Researcher: The target is a colicin from Pseudomonadota, with this sequence: MKIPDWLLLALWRSMIGEVYSDIRAVAVSLSEERQLTIRYYLDREPTDFDWESLEVVATNLSAQIGTDKIAHVELECEFSDLPVGKLDFMDGVVYSRREYDMPQ

The starting minibinder is: SNFKEEDYKKFISQIPIVVDQYDKGDEKYVKKWIKENLEILKQIFGVGDEVSEDDIGVIIAFLQYVKEKDGYEALLKFLLENQ

Structure prediction before any mutation:
């Protein structure tokens, strides 16, 4: 995982209260130009709700992080039915839903 | 909240156990542990008075990170400095 510790912590703080059951995973990339991409992988096609949720995460993050560390945030929202191990996590996965093991 | 160093040490010592119980699918244990430690978790994350089931995954991702990085001493120092 290539994501710096300070960004991981900021992302987790930004996501508390915003995660819901349709999100399969949240992956991120950080470019040399300090562009952060945040991607939701959903278990159904995205709606306006999902884009609005991701905007809230981005807003929570920008409240914590100065522009000297993150210049731009790009948001991505997509459906995928691939096994979780085959999803493209870019520079790292910051959240992954538990998908199989349903203990009794 | 004014926690003593020994309170933080107890919290930190339980992290590997909580992660293990989550990996085994014991969500009831994990939810109970989160409720019992909510004030320390608020200090870390700024969470509200109640944690939703959806927040558990984010909290566990953090705890797994601490465990994997052997970050226990750094977390203790953070908690003591940010009371």
């Amino acid at each position: 995982m290539k994501i710096p510790d300070w960004l991981l912590l900021a992302l987790w703080r930004s996501m508390i209260g915003e995660v819901y059951s349709d999100i399969r995973a949240v992956a991120v990339s950080l470019s040399e130009e300090r562009q952060l991409t945040i991607r939701y992988y959903l278990d159904r096609e995205p709606t306006d709700f999902d884009w609005e949720s991701l905007e809230v995460v981005a807003t929570n993050l920008s409240a914590q992080i100065g522009t000297d560390k993150i210049a731009h945030v790009e948001l991505e929202c997509e459906f995928s039915d691939l096994p979780v191990g085959k999803l493209d996590f870019m520079d790292g996965v910051v959240y992954s839903r538990r998908e199989y093991d349903m203990p009794q | 909240s004014n926690f003593k160093e020994e309170d933080y040490k107890k919290f930190i010592s339980q992290i590997p156990i909580v992660v293990d119980q989550y990996d085994k699918g014991d969500e009831k244990y994990v939810k109970k542990w989160i409720k019992e430690n909510l004030e320390i978790l608020k200090q870390i994350f700024g969470v509200g008075d109640e944690v939703s089931e959806d927040d558990i995954g984010v909290i566990i991702a953090f705890l797994q990170y601490v465990k994997e990085k052997d970050g226990y001493e750094a977390l203790l120092k953070f908690l003591l400095e940010n009371q």

Modeller: Every structure and binding outcome here is a prediction from a modelled complex of the two proteins, and none is a measurement.

Researcher: The first trial puts I44M/V58S into the starting binder, our reference. Would that pair be worth keeping?

Modeller: No, predicted binding declines sharply. In the reference, binder Val58 on helix 3 nestles against target Trp12, Met15 and Ile16, while binder Ile44 on helix 2 has a backbone hydrogen bond with target Arg13. The variant cannot be placed reliably on the target. A small, polar serine plausibly suits that hydrophobic patch poorly, but the methionine may share the blame.

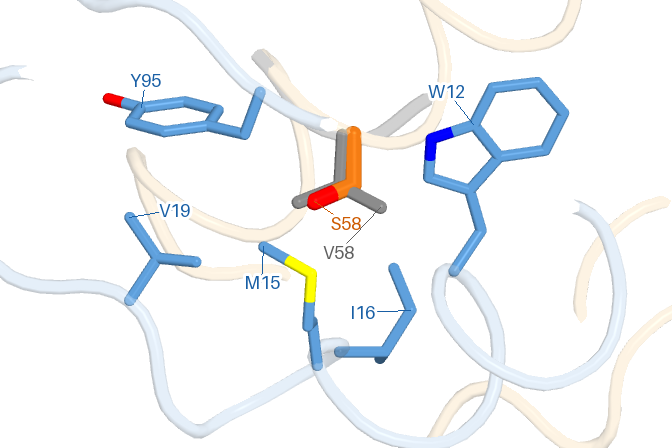
V58S is laid onto the reference pose beside target Trp12, Met15, Ile16, Val19 and Tyr95, with the old side chain gray, the new one orange and target residues blue. The close-ups each come from a single predicted structure, whose polar contacts are dashed; the description keeps to bonds found in a majority of the models.

Researcher: What verdict would you give V47I?

Modeller: Neutral; predicted binding is about flat, so the reference stays. Binder residue 47 lies in the loop between helices 2 and 3 and leans on target Ile16 as either valine or isoleucine. Both are branched and hydrophobic, and the extra carbon finds no new partner.

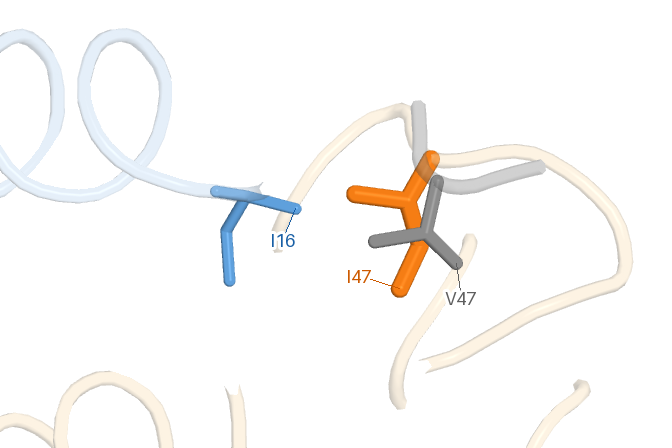
V47I is shown beside target Ile16.

Researcher: Take Y22D/F62V. Is it true, as my colleague thinks, that it binds more poorly than the reference?

Modeller: Yes, it is predicted to bind far more poorly. Binder Tyr22 on helix 1 rests against target Arg98 and shares a backbone hydrogen bond with it, while binder Phe62 on helix 3 covers target Leu9 and Trp12. Replacing both rings with short side chains probably sacrifices packing, though the variant has no dependable pose to confirm that.

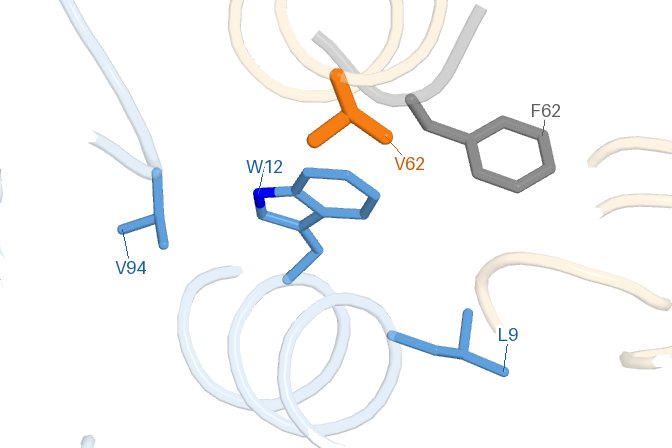
F62V is shown with target Leu9, Trp12 and Val94.

Researcher: How does binding shift, if at all, with G57V?

Modeller: It shifts downward in the prediction. Binder Gly57 on helix 3 only grazes target Tyr95, whereas valine sits against it. The added contact does not explain the loss. Perhaps a branched side chain is awkward where the helix passes so close to the target.

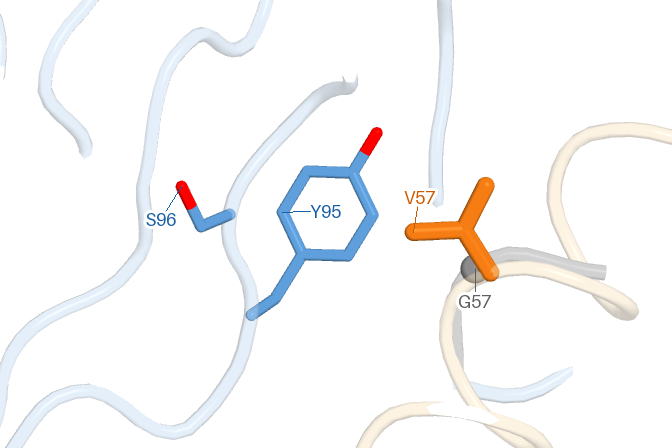
G57V is shown with target Tyr95 and Ser96.

Researcher: If Y22E/I59T were adopted, would it be worth keeping?

Modeller: No, computed binding declines. The binder gives up the ring that lies against target Arg98, along with its own Ile59, a helix 3 residue that just brushes target Ile16. Glutamate could in principle pair with arginine, but the variant's placement is too uncertain to show that, and the two effects cannot be separated.

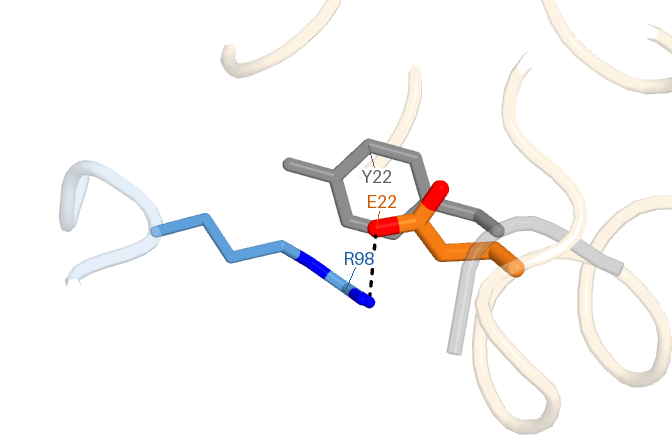
Y22E is shown beside target Arg98.

Researcher: What is your verdict on Y22F/F62S?

Modeller: Unfavourable; predicted binding goes far down, and no trustworthy pose emerges. Phenylalanine preserves the ring at binder position 22, whereas serine at 62 removes the one covering target Leu9 and Trp12. I suspect the serine, as the more drastic change, although this trial does not isolate it.

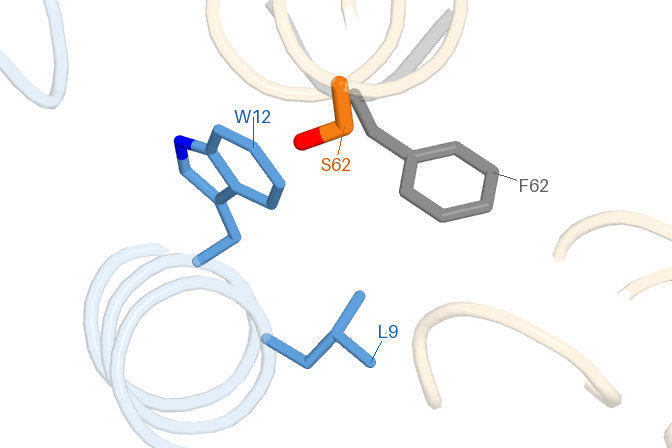
F62S is laid onto the reference pose beside target Leu9 and Trp12.

Researcher: For D54E, my colleague expects poorer binding than the reference. Is that so?

Modeller: No, it is predicted to bind far more strongly, and it becomes the reference. Binder Asp54 on helix 3 touches Val19 and Tyr20 in a target loop. Glutamate keeps both contacts and also reaches target Ser21. Since the charge is unchanged, the likely advantage is the extra methylene, which lets the side chain lie along more of the loop.

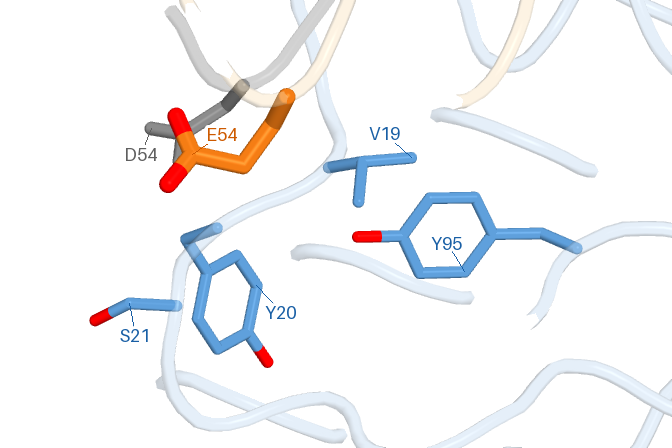
D54E is shown with target Val19, Tyr20, Ser21 and Tyr95.

Researcher: With Glu54 carried forward, could you tell me how binding shifts with D55Y/F62I?

Modeller: It shifts steeply downward in the model. Binder Asp55 on helix 3 touches target Ile16 and hydrogen-bonds to the backbone of target Gly17. A bulky tyrosine is unlikely to reproduce that short polar link, and isoleucine at binder position 62 offers target Trp12 no aromatic face. Either could matter, but the variant lacks a reliable pose to judge from.

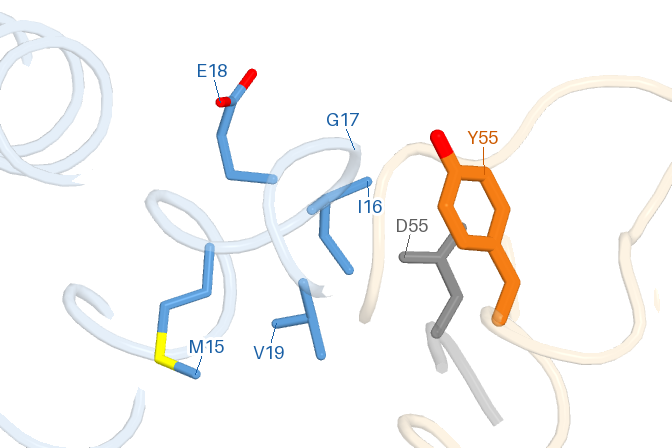
D55Y is shown with target Met15, Ile16, Gly17, Glu18 and Val19.

Researcher: Would A61L be worth keeping for binding?

Modeller: No, binding is expected to decline. Binder Ala61 on helix 3 makes only glancing contact with target Trp12 and Val94. Leucine presses against target Trp12 and Tyr95, but binder Val58 loses its contact with target Met15. My inference is that the larger hydrophobic group disturbs the seating of its neighbour one helical turn away.

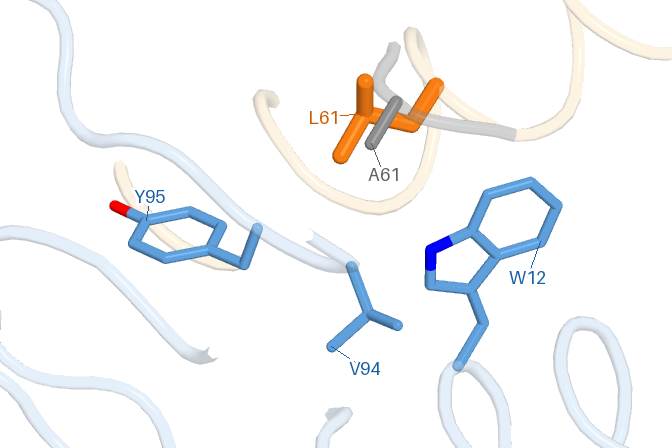
A61L is shown with target Trp12, Val94 and Tyr95.

Researcher: How would you judge E54Y/F62W?

Modeller: Unfavourably; computed binding drops a long way. Binder Tyr54 still meets target Val19, Tyr20 and Ser21, but without a negative charge. Binder Trp62 keeps target Trp12 and loses Leu9, and binder Val58 parts from target Tyr95. The two bulkier residues may keep helix 3 from settling closely, though I cannot apportion the loss.

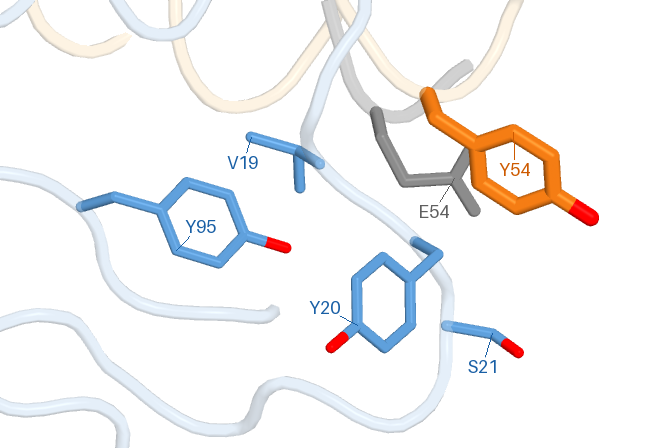
E54Y is shown with target Val19, Tyr20, Ser21 and Tyr95.

Researcher: Now Y22E alone. Does it bind more poorly than the reference, as my colleague supposes?

Modeller: Yes, the prediction agrees with your colleague. Binder residue 22 trades its backbone hydrogen bond with target Arg98 for a salt bridge, and binder Glu27 forms another to the same arginine. Those gains do not explain a decline. Exposed salt bridges often yield little because water competes for the charges, so they may not repay the loss of the tyrosine and the backbone bond.

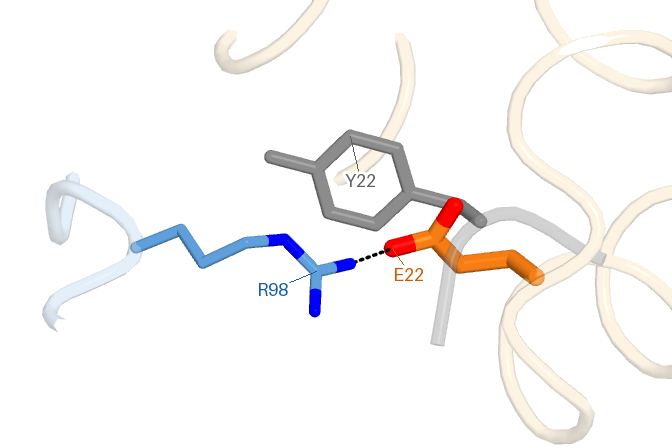
Y22E is shown with target Arg98.

Researcher: If F45W/V47A were adopted, would it earn its place?

Modeller: No, predicted binding declines greatly. Binder Phe45 on helix 2 lies against target Trp12, Arg13 and Ile16. Tryptophan adds a backbone hydrogen bond with that arginine but loses target Trp12, while binder Ala47 no longer holds target Ile16. Further away, binder Glu54 loses target Val19 and Tyr20, and binder Val58 loses target Tyr95. Together the mutations seem to unseat a broad part of the interface.

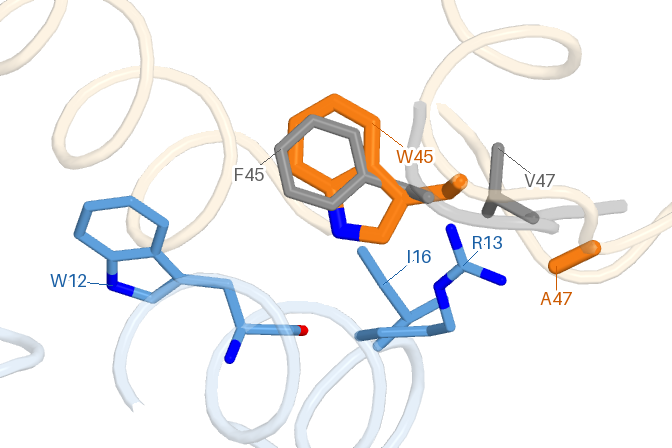
F45W/V47A is shown with target Trp12, Arg13 and Ile16.

Researcher: What verdict does I44K/E54H get?

Modeller: Unfavourable; modelled binding falls heavily. Binder Lys44 loses the backbone hydrogen bond with target Arg13 and scarcely reaches it, possibly because like charges repel. Binder His54 keeps the loop contacts of glutamate but lacks its negative charge. Binder Val58 gains target Val19, yet binder Phe45 comes away from target Trp12 and Ile16. Either mutation could be responsible.

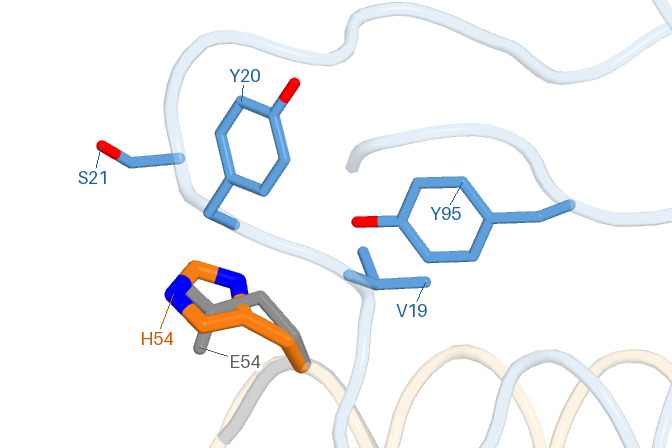
E54H is shown with target Val19, Tyr20, Ser21 and Tyr95.

Researcher: On Y22W/F45Y, my colleague's guess is poorer binding. What is your opinion?

Modeller: The guess matches the prediction, and the drop is large. Binder Trp22 keeps the backbone bond with target Arg98 and adds packing, and binder Glu27 gains a salt bridge there. Binder Tyr45 touches the same target residues as phenylalanine: Trp12, Arg13 and Ile16. The contacts do not account for the result, though a hydroxyl in that largely hydrophobic patch could be costly.

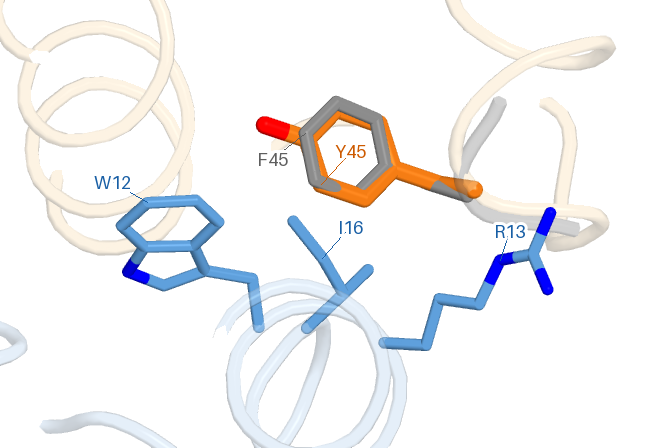
F45Y is shown with target Trp12, Arg13 and Ile16.

Researcher: Which way, if any, does binding move with G71K?

Modeller: Upward in the prediction, so Lys71 joins Glu54 in the reference. Binder Gly71 on helix 4 has no lasting contact with the target, while lysine reaches target Asp5 and forms a salt bridge. It probably helps because it adds a complementary charge without giving up an existing contact.

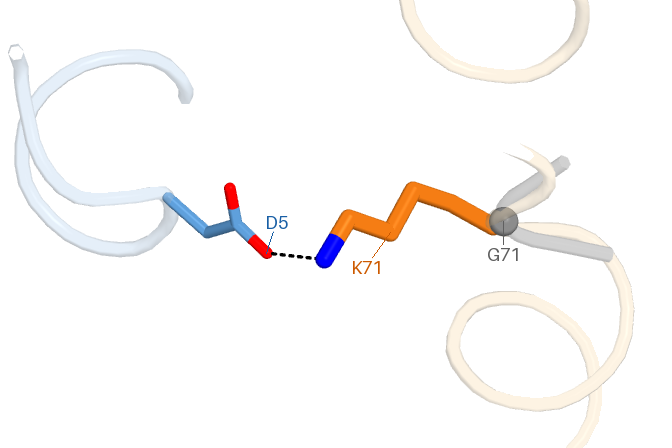
G71K is shown beside target Asp5.

Researcher: Would F45Y by itself be worth keeping in that reference?

Modeller: No, predicted binding declines sharply. Binder Phe45 here touches target Trp12 and Ile16. Tyrosine keeps both and adds target Arg13, and binder Val58 gains target Val19, so lost contacts are not the explanation. The only chemical difference is the hydroxyl, which may be stripped of water without finding a hydrogen-bond partner. This mutation could also account for the Y22W/F45Y result.

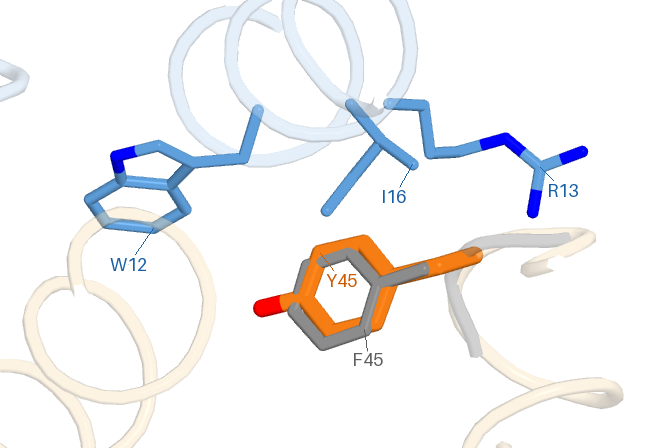
F45Y is shown beside target Trp12, Arg13 and Ile16.

Researcher: What verdict would you give F45L/A61N?

Modeller: Favourable; computed binding goes up, and both mutations enter the reference. Binder Leu45 remains nonpolar and holds target Trp12, though it lets go of Ile16. Where alanine hardly made contact, binder Asn61 hydrogen-bonds to target Trp12 and fits against Val94 and Tyr95. Its amide can accept a bond from the indole NH, which the similarly sized leucine tried at 61 cannot. That is an appealing explanation, but neither mutation is tried alone, so the credit belongs to the pair.

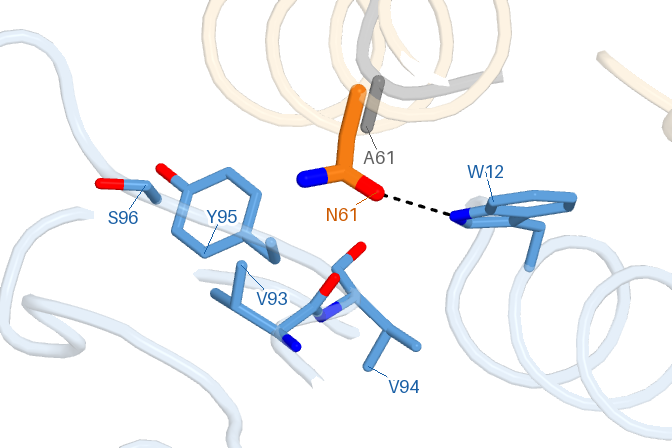
A61N is shown with target Trp12, Val93, Val94, Tyr95 and Ser96.

Researcher: And Y22W alone: is my colleague correct to think it binds more poorly than this reference?

Modeller: No, predicted binding is comparable, and Tyr22 stays. Binder Trp22 retains the backbone bond with target Arg98 and also leans on it. Binder Glu27 gains a salt bridge to that arginine, while binder Asp23 loses its backbone bond there. The gains and the loss may roughly cancel.

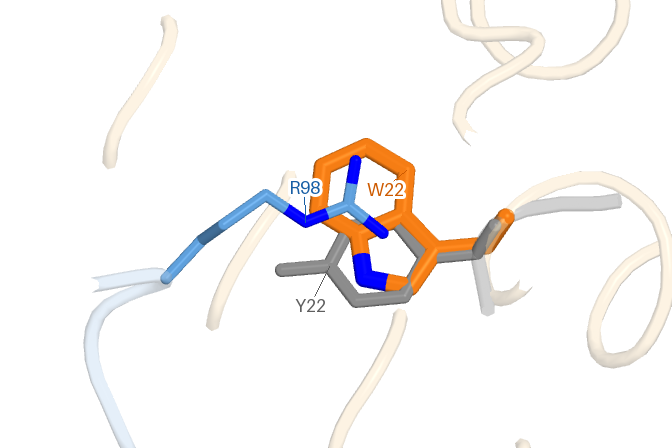
Y22W is shown beside target Arg98.

Researcher: Which design comes out best overall?

Modeller: The one carrying F45L/D54E/A61N/G71K, which has a confidently modelled interface and is predicted to bind far better than the start.

Its sequence is: SNFKEEDYKKFISQIPIVVDQYDKGDEKYVKKWIKENLEILKQILGVGDEVSEEDIGVIINFLQYVKEKDKYEALLKFLLENQ

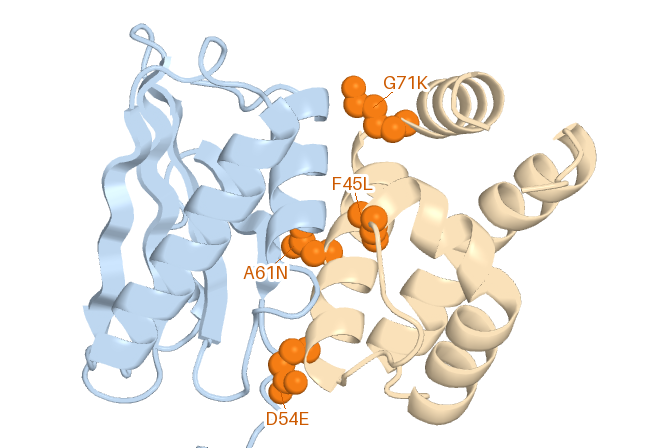
The whole final complex is shown with the target pale blue, the binder pale orange and the side chains of F45L/D54E/A61N/G71K as orange spheres.

Researcher: What does this target want from a binder?

Modeller: The predictions favour a closely fitted hydrophobic centre around target Trp12 and Ile16. Binder Leu45, Val58, Phe62 and Tyr65 surround the tryptophan, with Asn61 supplying a hydrogen bond to it, and valine or isoleucine at binder position 47 covers the isoleucine. Position 45 appears to need a nonpolar side chain no larger than phenylalanine. Val58 and Phe62 look best left alone, although they are only ever changed alongside another residue.

Around that centre, they favour polar groups with suitable reach: binder Glu54 along target Val19 to Ser21, binder Asp55 at the backbone of target Gly17, and binder Lys71 opposite target Asp5. They also favour retaining the backbone bonds from binder Ile44 to target Arg13 and from an aromatic binder residue 22 to target Arg98.

On the binder, they argue against tyrosine at 45, valine at 57, leucine at 61 and glutamate at 22. Each adds a contact yet lowers predicted binding, so a new contact seems useful only when its size and polarity suit the site.